# Swapping side chains on a minibinder for a DUF192 domain

The surface covered by the binder was an exposed strand edge on a bacterial DUF192 domain-containing protein, together with nearby loops and a short helix. It offered backbone hydrogen-bonding groups, several aromatic rings and a polar rim.

Target sequence: MQLHTTYHFFCVLILATAVCASQSRVTFSQTDSPRLELSIGGQKLEAEVAATPDARDQGLMGRNRLADNHGMLFVFPEEHAYCMWMQNTHIPLSVAFINAKGVIINIVDMKPDSQDFHCASKPIRYGLEMNAGWFDRKKITPGKYVNGIEKAPAGQ

Starting minibinder, 79 residues: GMVFELDGLSIEKLKRIMELAKEFFKEDLGEYNSKYMGQIMKAARDGKYEELKERLSKSKSKKAQKLAEFVEELIKEVE

Predicted starting complex, target first:
């Protein structure tokens, strides 16, 4: 009577442990968006990377929210003075325009759905979009270096 | 979103195209602005007006077909 009970309890424990390990691995495999960790003046952020023409045209259009300290890094194939607009982009954003050396050139606030052209003041290689006011709240100003930007994939 | 390469003449040309499109939209501004303005501006950026016109002409939407006629006139005016 005791041997049968002990065997059943031991088998159940072994099976439960194996199932838990399998579920953890599946959860990690469901994320396929390109992401990059950056820091600016000691302030950490995680950016989705838009390095293709289609990804850059899509940007953050149709999003209802952007988590705090999350953003989008636009990666261009060449250094130019680019402009951005907010057509069909419903989240208030700020953009830091960044040169090929990883230095912030200028920062612009962009209103939801605005059709204004928001432009870099000099040639840039990257645009970092964050929630509106994020750079100001973090005391980040033009001239700061974006740490980790050298790990960005090449723009297409 | 959408990214435009800065060229002094190109930005002013793009602003003019947007103004012309808004005049065409008129009473339907909300619907056309949300649905078609991005497509018009992408075509202007990429120089693909003919491709846009062709796609709009084949649409079952009468509004899209009217917009194709506007795109044809736009090609003549801003080129």
């Amino acid at each position: 009577m005791q041997l049968h009970t002990t065997y059943h309890f031991f088998c159940v424990l072994i099976l439960a442990t194996a199932v838990c390990a399998s579920q953890s691995r599946v959860t990690f495999s469901q994320t396929d968006s390109p992401r990059l960790e950056l820091s600016i003046g000691g302030q950490k952020l995680e950016a989705e990377v838009a390095a293709t023409p289609d990804a850059r045209d899509q940007g953050l259009m149709g999003r209802n929210r952007l988590a705090d300290n999350h953003g989008m890094l636009f990666v261009f194939p060449e250094e130019h003075a680019y402009c951005m607009w907010m057509q069909n982009t419903h989240i208030p954003l700020s953009v830091a325009f960044i040169n090929a050396k990883g230095v912030i050139i200028n920062i612009v606030d962009m209103k939801p759905d605005s059709q204004d052209f928001h432009c870099a003041s000099k040639p840039i290689r990257y645009g970092l979009e964050m929630n509106a006011g994020w750079f100001d709240r973090k005391k980040i100003t033009p001239g700061k270096y974006v740490n980790g930007i050298e790990k960005a994939p090449a723009g297409q | 979103g959408m990214v435009f390469e800065l060229d002094g003449l190109s930005i002013e040309k793009l602003k003019r195209i947007m103004e012309l499109a808004k005049e065409f939209f008129k009473e339907d501004l909300g619907e056309y602005n949300s649905k078609y303005m991005g497509q018009i501006m992408k075509a202007a950026r990429d120089g693909k007006y003919e491709e846009l016109k062709e796609r709009l002409s084949k649409s079952k939407s009468k509004k899209a077909q009217k917009l194709a006629e506007f795109v044809e006139e736009l090609i003549k005016e801003v080129e």

All structures and binding changes here were computed by a model assessing predicted interfaces, and none was measured.

The binder's N-terminal segment paired with the target's backbone at Ala81, Cys83 and Trp85. Its first helix lay against the target's Phe117, while its second covered Trp85 and reached Asp57. Each step was made on, and compared with, the current lead, initially the starting design.

## Gly1 to Gln and Lys42 to Asn

The binder's Gly1 only grazed the target, near Phe74 and Trp85, while Lys42 formed a salt bridge with the target's Asp57. Predicted affinity fell sharply. No reliable bound structure emerged. Neutral asparagine cannot keep a salt bridge, though either swap could have been responsible.

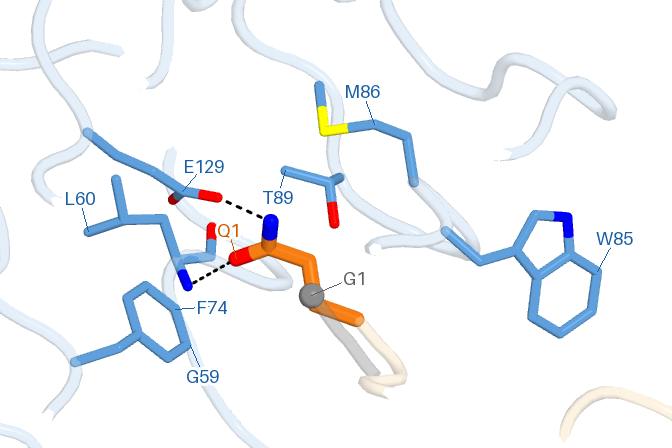
Gly1 to Gln near the target's Phe74, Trp85 and Glu129, with the old side chain in gray, the new one in orange and target residues in blue. Each close-up shows one of several predicted models, with close polar atoms joined by dashes; a bond that most other predictions lack is treated as absent in the text.

## Met2 to Glu and Leu14 to Met

The binder's Met2 rested on the target's Trp85 and hydrogen-bonded to its backbone; Leu14 touched the target's Phe117. The pair was predicted to be very damaging. The model could not place the variant with confidence, perhaps because a charge had replaced nonpolar cover for the tryptophan.

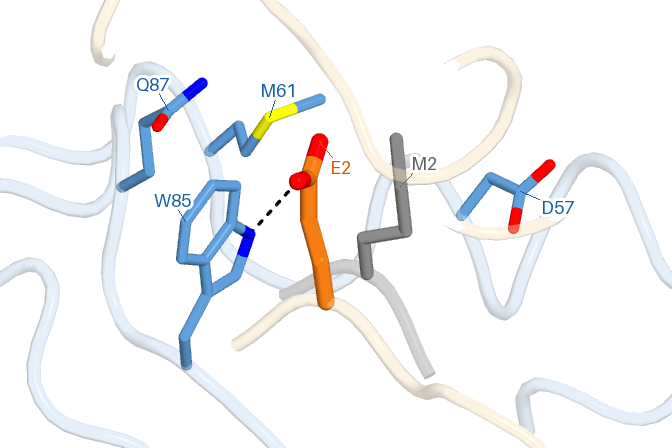
Met2 to Glu beside the target's Asp57, Met61 and Trp85.

## Glu5 to Phe and Lys15 to Arg

Glu5, in the binder's strand, lay against the target's His80 and Tyr82 and hydrogen-bonded to the histidine. Lys15 leaned on the target's Phe117. The variant was expected to be a much weaker binder. Its placement was uncertain; phenylalanine's bulk and inability to accept that hydrogen bond may have contributed.

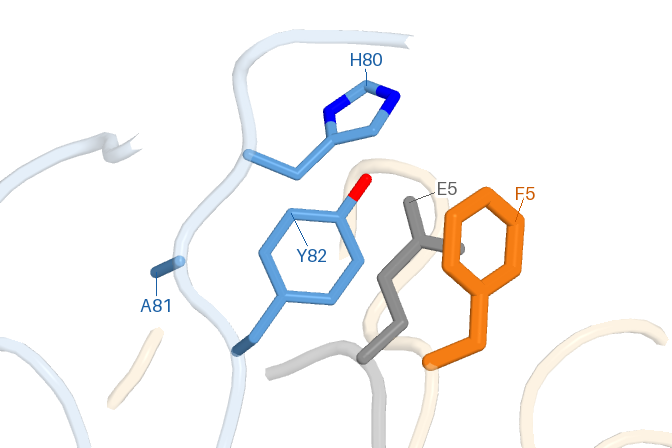
Glu5 to Phe beside the target's His80, Ala81 and Tyr82.

## Glu5 to Asp and Leu6 to Ala

This step shortened both Glu5, the partner of the target's His80, and Leu6, which touched the target's Ala81 and Cys83. It was predicted to diminish binding greatly.

Asp5 kept glutamate's contacts, but Ala6 retained only a backbone hydrogen bond to Ala81. The binder shifted: its Asp7 gained contacts with His80 and Ala81, while its Phe4 and Ile11 left the target's Phe117 and its Met18 left Gln115. The added polar contacts apparently could not replace the lost packing.

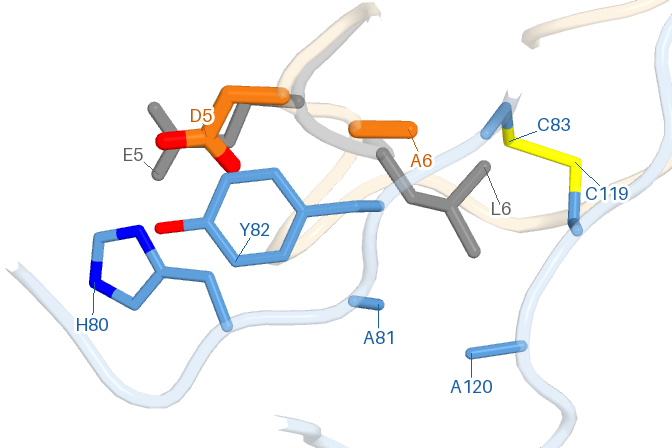
Glu5 to Asp and Leu6 to Ala along the target's His80 to Cys83.

## Glu5 to Asp and Asn33 to Asp

Glu5, beside the target's His80, was shortened again, and the binder's loop residue Asn33, hydrogen-bonded to the target's Gln115, became acidic. A steep fall in affinity was predicted. No dependable complex was found. Asp5 was common to this step and the previous one, but was never tested alone.

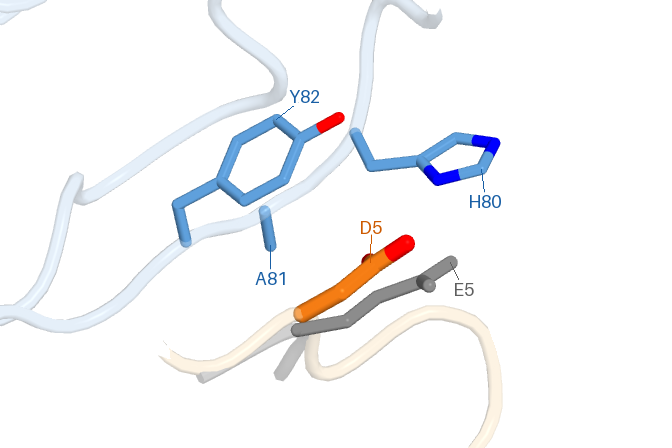
Glu5 to Asp near the target's His80 and Tyr82.

## Met2 to Leu and Lys22 to Asn

The binder's Met2 covered the target's Trp85, and Lys22 hydrogen-bonded from the first helix to the target's Gln115. Together the swaps were predicted to be highly damaging. The binding mode was unresolved. Leucine preserved nonpolar character, whereas asparagine may have been too short to reach Gln115.

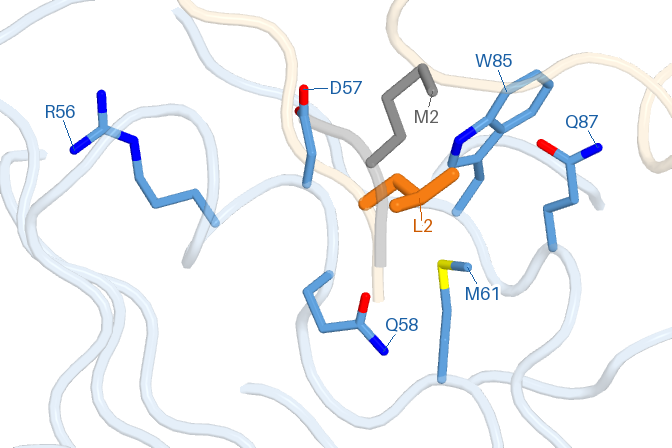
Met2 to Leu near the target's Asp57, Met61 and Trp85.

## Ile11 to Phe and Ser34 to Gly

The binder's Ile11 sat against the target's Cys83 and Phe117, and Ser34 made a backbone hydrogen bond to the target's Asn88. Far weaker binding was expected. Without a trustworthy structure, crowding by the ring and loosening of the second helix by glycine both remained possible.

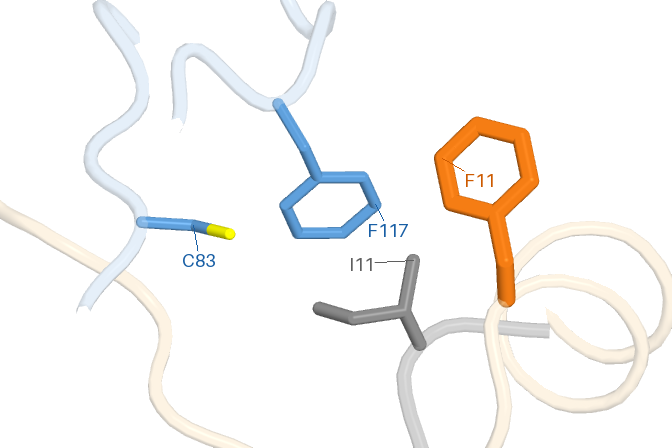
Ile11 to Phe near the target's Cys83 and Phe117, with the variant superimposed on the earlier design's pose.

## Val3 to Ile and Met41 to Ala

The binder's Val3 nestled among the target's Phe74, Phe76, Tyr82 and Met84, while Met41 lay on Trp85. Predicted affinity dropped heavily. The model settled on no convincing arrangement. Isoleucine may have overfilled a snug pocket, or alanine may have uncovered the tryptophan.

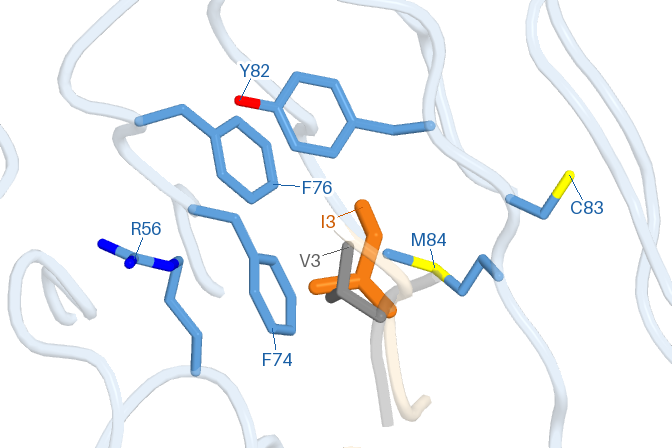
Val3 to Ile among the target's Phe74, Phe76, Tyr82 and Met84.

## Leu6 to Trp and Ser34 to Phe

Large rings replaced the binder's Leu6, which touched the target's Ala81 and Cys83, and Ser34, which bonded to the target's Asn88. This was predicted to diminish binding severely. No credible complex resulted, possibly because one or both sites lacked room.

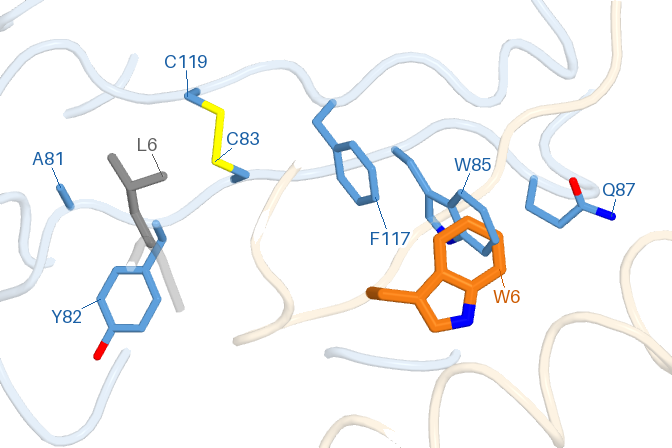
Leu6 to Trp near the target's Ala81, Cys83 and Phe117, with the variant superimposed on the earlier design's pose.

## Leu14 to Asn and Lys22 to Leu

In the binder's first helix, Leu14 met the target's Phe117 and Lys22 met its Gln115. The result was expected to be a far weaker binder. Its position on the target was unclear. Each swap plausibly mismatched its partner, offering an amide to an aromatic ring and a hydrocarbon to an amide.

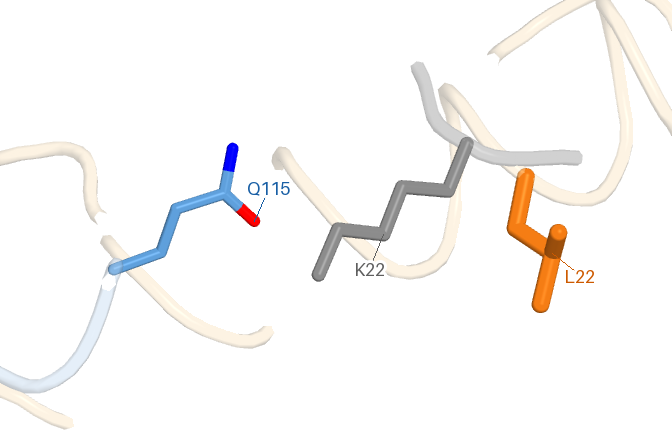
Lys22 to Leu near the target's Gln115, with the variant superimposed on the earlier design's pose.

## Glu5 to Thr and Ser34 to Gln

The binder's Glu5 and Ser34 had hydrogen-bonded to the target's His80 and Asn88, respectively. Their replacement was predicted to be strongly damaging. Both new side chains were polar, but no reliable structure showed what went amiss.

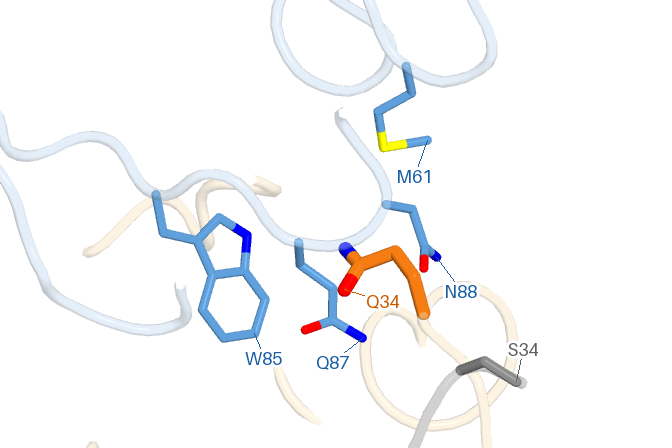
Ser34 to Gln near the target's Trp85, Gln87 and Asn88, with the variant superimposed on the earlier design's pose.

## Glu5 to Leu and Leu14 to Arg

The binder's Glu5 adjoined the target's His80 and Tyr82, and Leu14 rested on its Phe117. Predicted affinity fell a long way. The variant could not be positioned with any certainty. Leucine gave up hydrogen bonding, and arginine may have brought charge into a nonpolar patch.

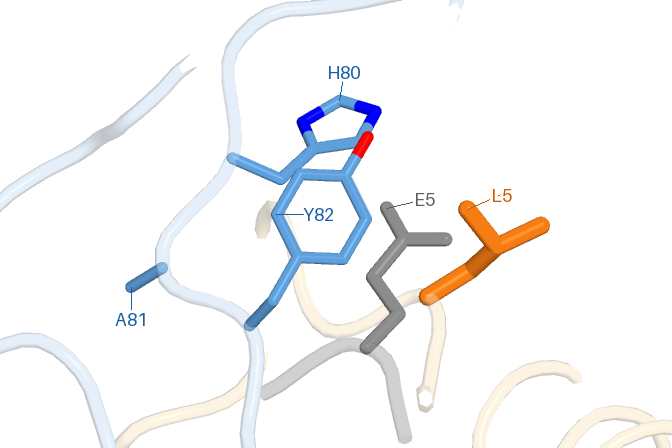
Glu5 to Leu beside the target's His80 and Tyr82.

## Gly38 to Val

Gly38, in the binder's second helix, made only glancing contact with the target's Trp85. This swap was predicted to boost binding, and the variant became the current lead.

Val38 packed against the target's Met61, Trp85 and Gln87. The binder's Met2 also reached Met61 and its Tyr32 hydrogen-bonded to Gln87, although Ser34 lost its backbone bond to Asn88. Valine probably filled a gap left by glycine, burying more nonpolar surface. Made alone, the swap could take the credit.

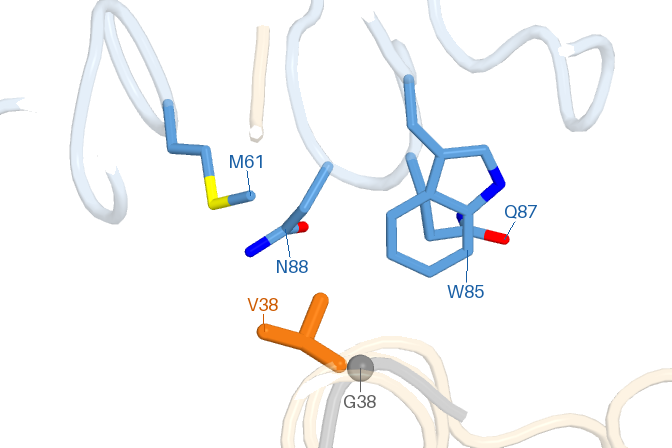
Gly38 to Val beside the target's Met61, Trp85 and Gln87.

## Met18 to Arg

The binder's Met18 spanned the target's Trp85, Gln115 and Phe117. With arginine there, a much weaker binder was expected, so methionine stayed.

Arg18 hydrogen-bonded to the backbone of Gln115 but lost methionine's packing. The binder's Leu14, Val38 and Met2 also lost contact with Phe117, Trp85 and Met61, respectively, although Glu5 regained a hydrogen bond to His80. A charged group between the two aromatic rings likely disturbed the surrounding hydrophobic cluster.

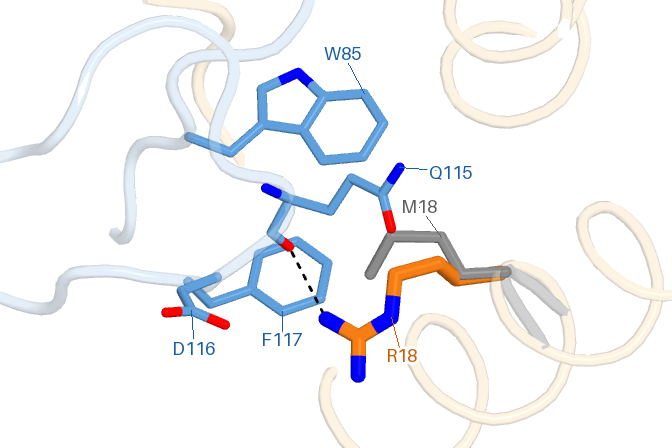
Met18 to Arg near the target's Trp85, Gln115 and Phe117, with the old binder superimposed on the new pose.

## Gly1 to Asn and Met2 to Leu

In the current lead, Gly1 made a backbone hydrogen bond to the target's Glu129, and Met2 touched its Met61 and Trp85. The pair was predicted to be advantageous, and both swaps were carried forward.

Asn1 made backbone hydrogen bonds with the target's Arg56, Asp57 and Gln58, touched Phe74 and hydrogen-bonded to Glu129. Leu2 kept the Trp85 contacts and exchanged Met61 for Asp57. Firmer anchoring of the N-terminus may explain the gain, though neither swap was isolated. Leu2 had fared poorly alongside Asn22, which suggests that its partner swap or the absence of Val38 mattered there.

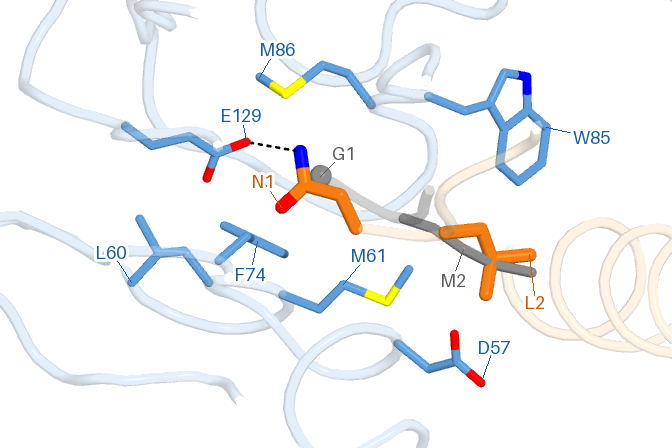
Gly1 to Asn and Met2 to Leu near the target's Asp57, Phe74, Trp85 and Glu129.

## Asp7 to Ala and Ile11 to Met

The binder's Asp7 only brushed the target's His80, while Ile11 lay against its Phe117. Predicted affinity fell steeply, and the current lead stood. No well-defined complex emerged, and the old contacts did not explain so large a loss.

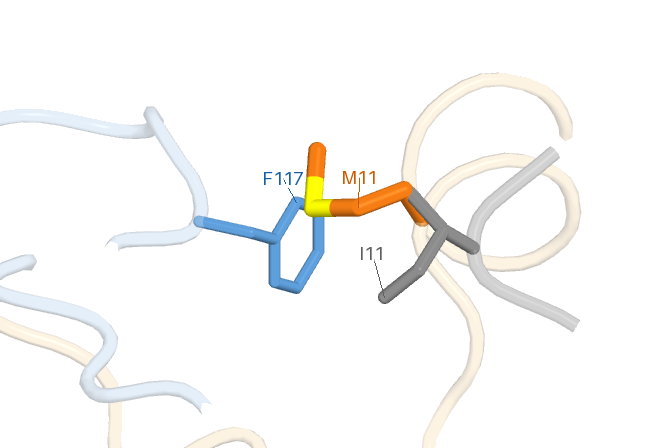
Ile11 to Met near the target's Phe117, with the variant superimposed on the earlier design's pose.

## The resulting design and the target's preferences

The best design overall carried Gly1 to Asn, Met2 to Leu and Gly38 to Val. It was expected to be a far stronger binder than the start, and its interface was modelled with confidence.

Final sequence: NLVFELDGLSIEKLKRIMELAKEFFKEDLGEYNSKYMVQIMKAARDGKYEELKERLSKSKSKKAQKLAEFVEELIKEVE

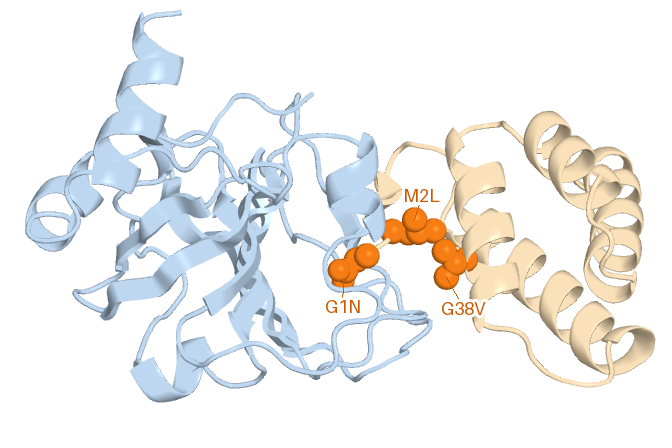
The whole final complex, with the target in pale blue, the binder in pale orange and side chains that differ from the start as orange spheres.

The predictions favored a binder whose positions 2, 4 and 6 paired with the target's backbone at Trp85, Cys83 and Ala81, with Val3 in the aromatic pocket and Leu6 against Cys83. They favored nonpolar cover for the target's Trp85 and Phe117, supplied by the binder's Leu2, Phe4, Ile11, Leu14, Met18, Met37, Val38 and Met41. The clearest evidence, from single swaps, supported valine over glycine at 38 and methionine over arginine at 18.

At the rim, the preferred design placed Asn1 by the target's Glu129, Glu5 by His80, Lys22 and Tyr32 by Gln115, Ser34 by Asn88, and Lys42 and Arg45 against Asp57. The predictions argued against putting charge in the hydrophobic cluster, trimming its side chains, adding large rings at 6, 11 or 34, or replacing Glu5 or Lys22. Apart from Arg18, these cautions came from paired swaps, so the share of each position remained uncertain.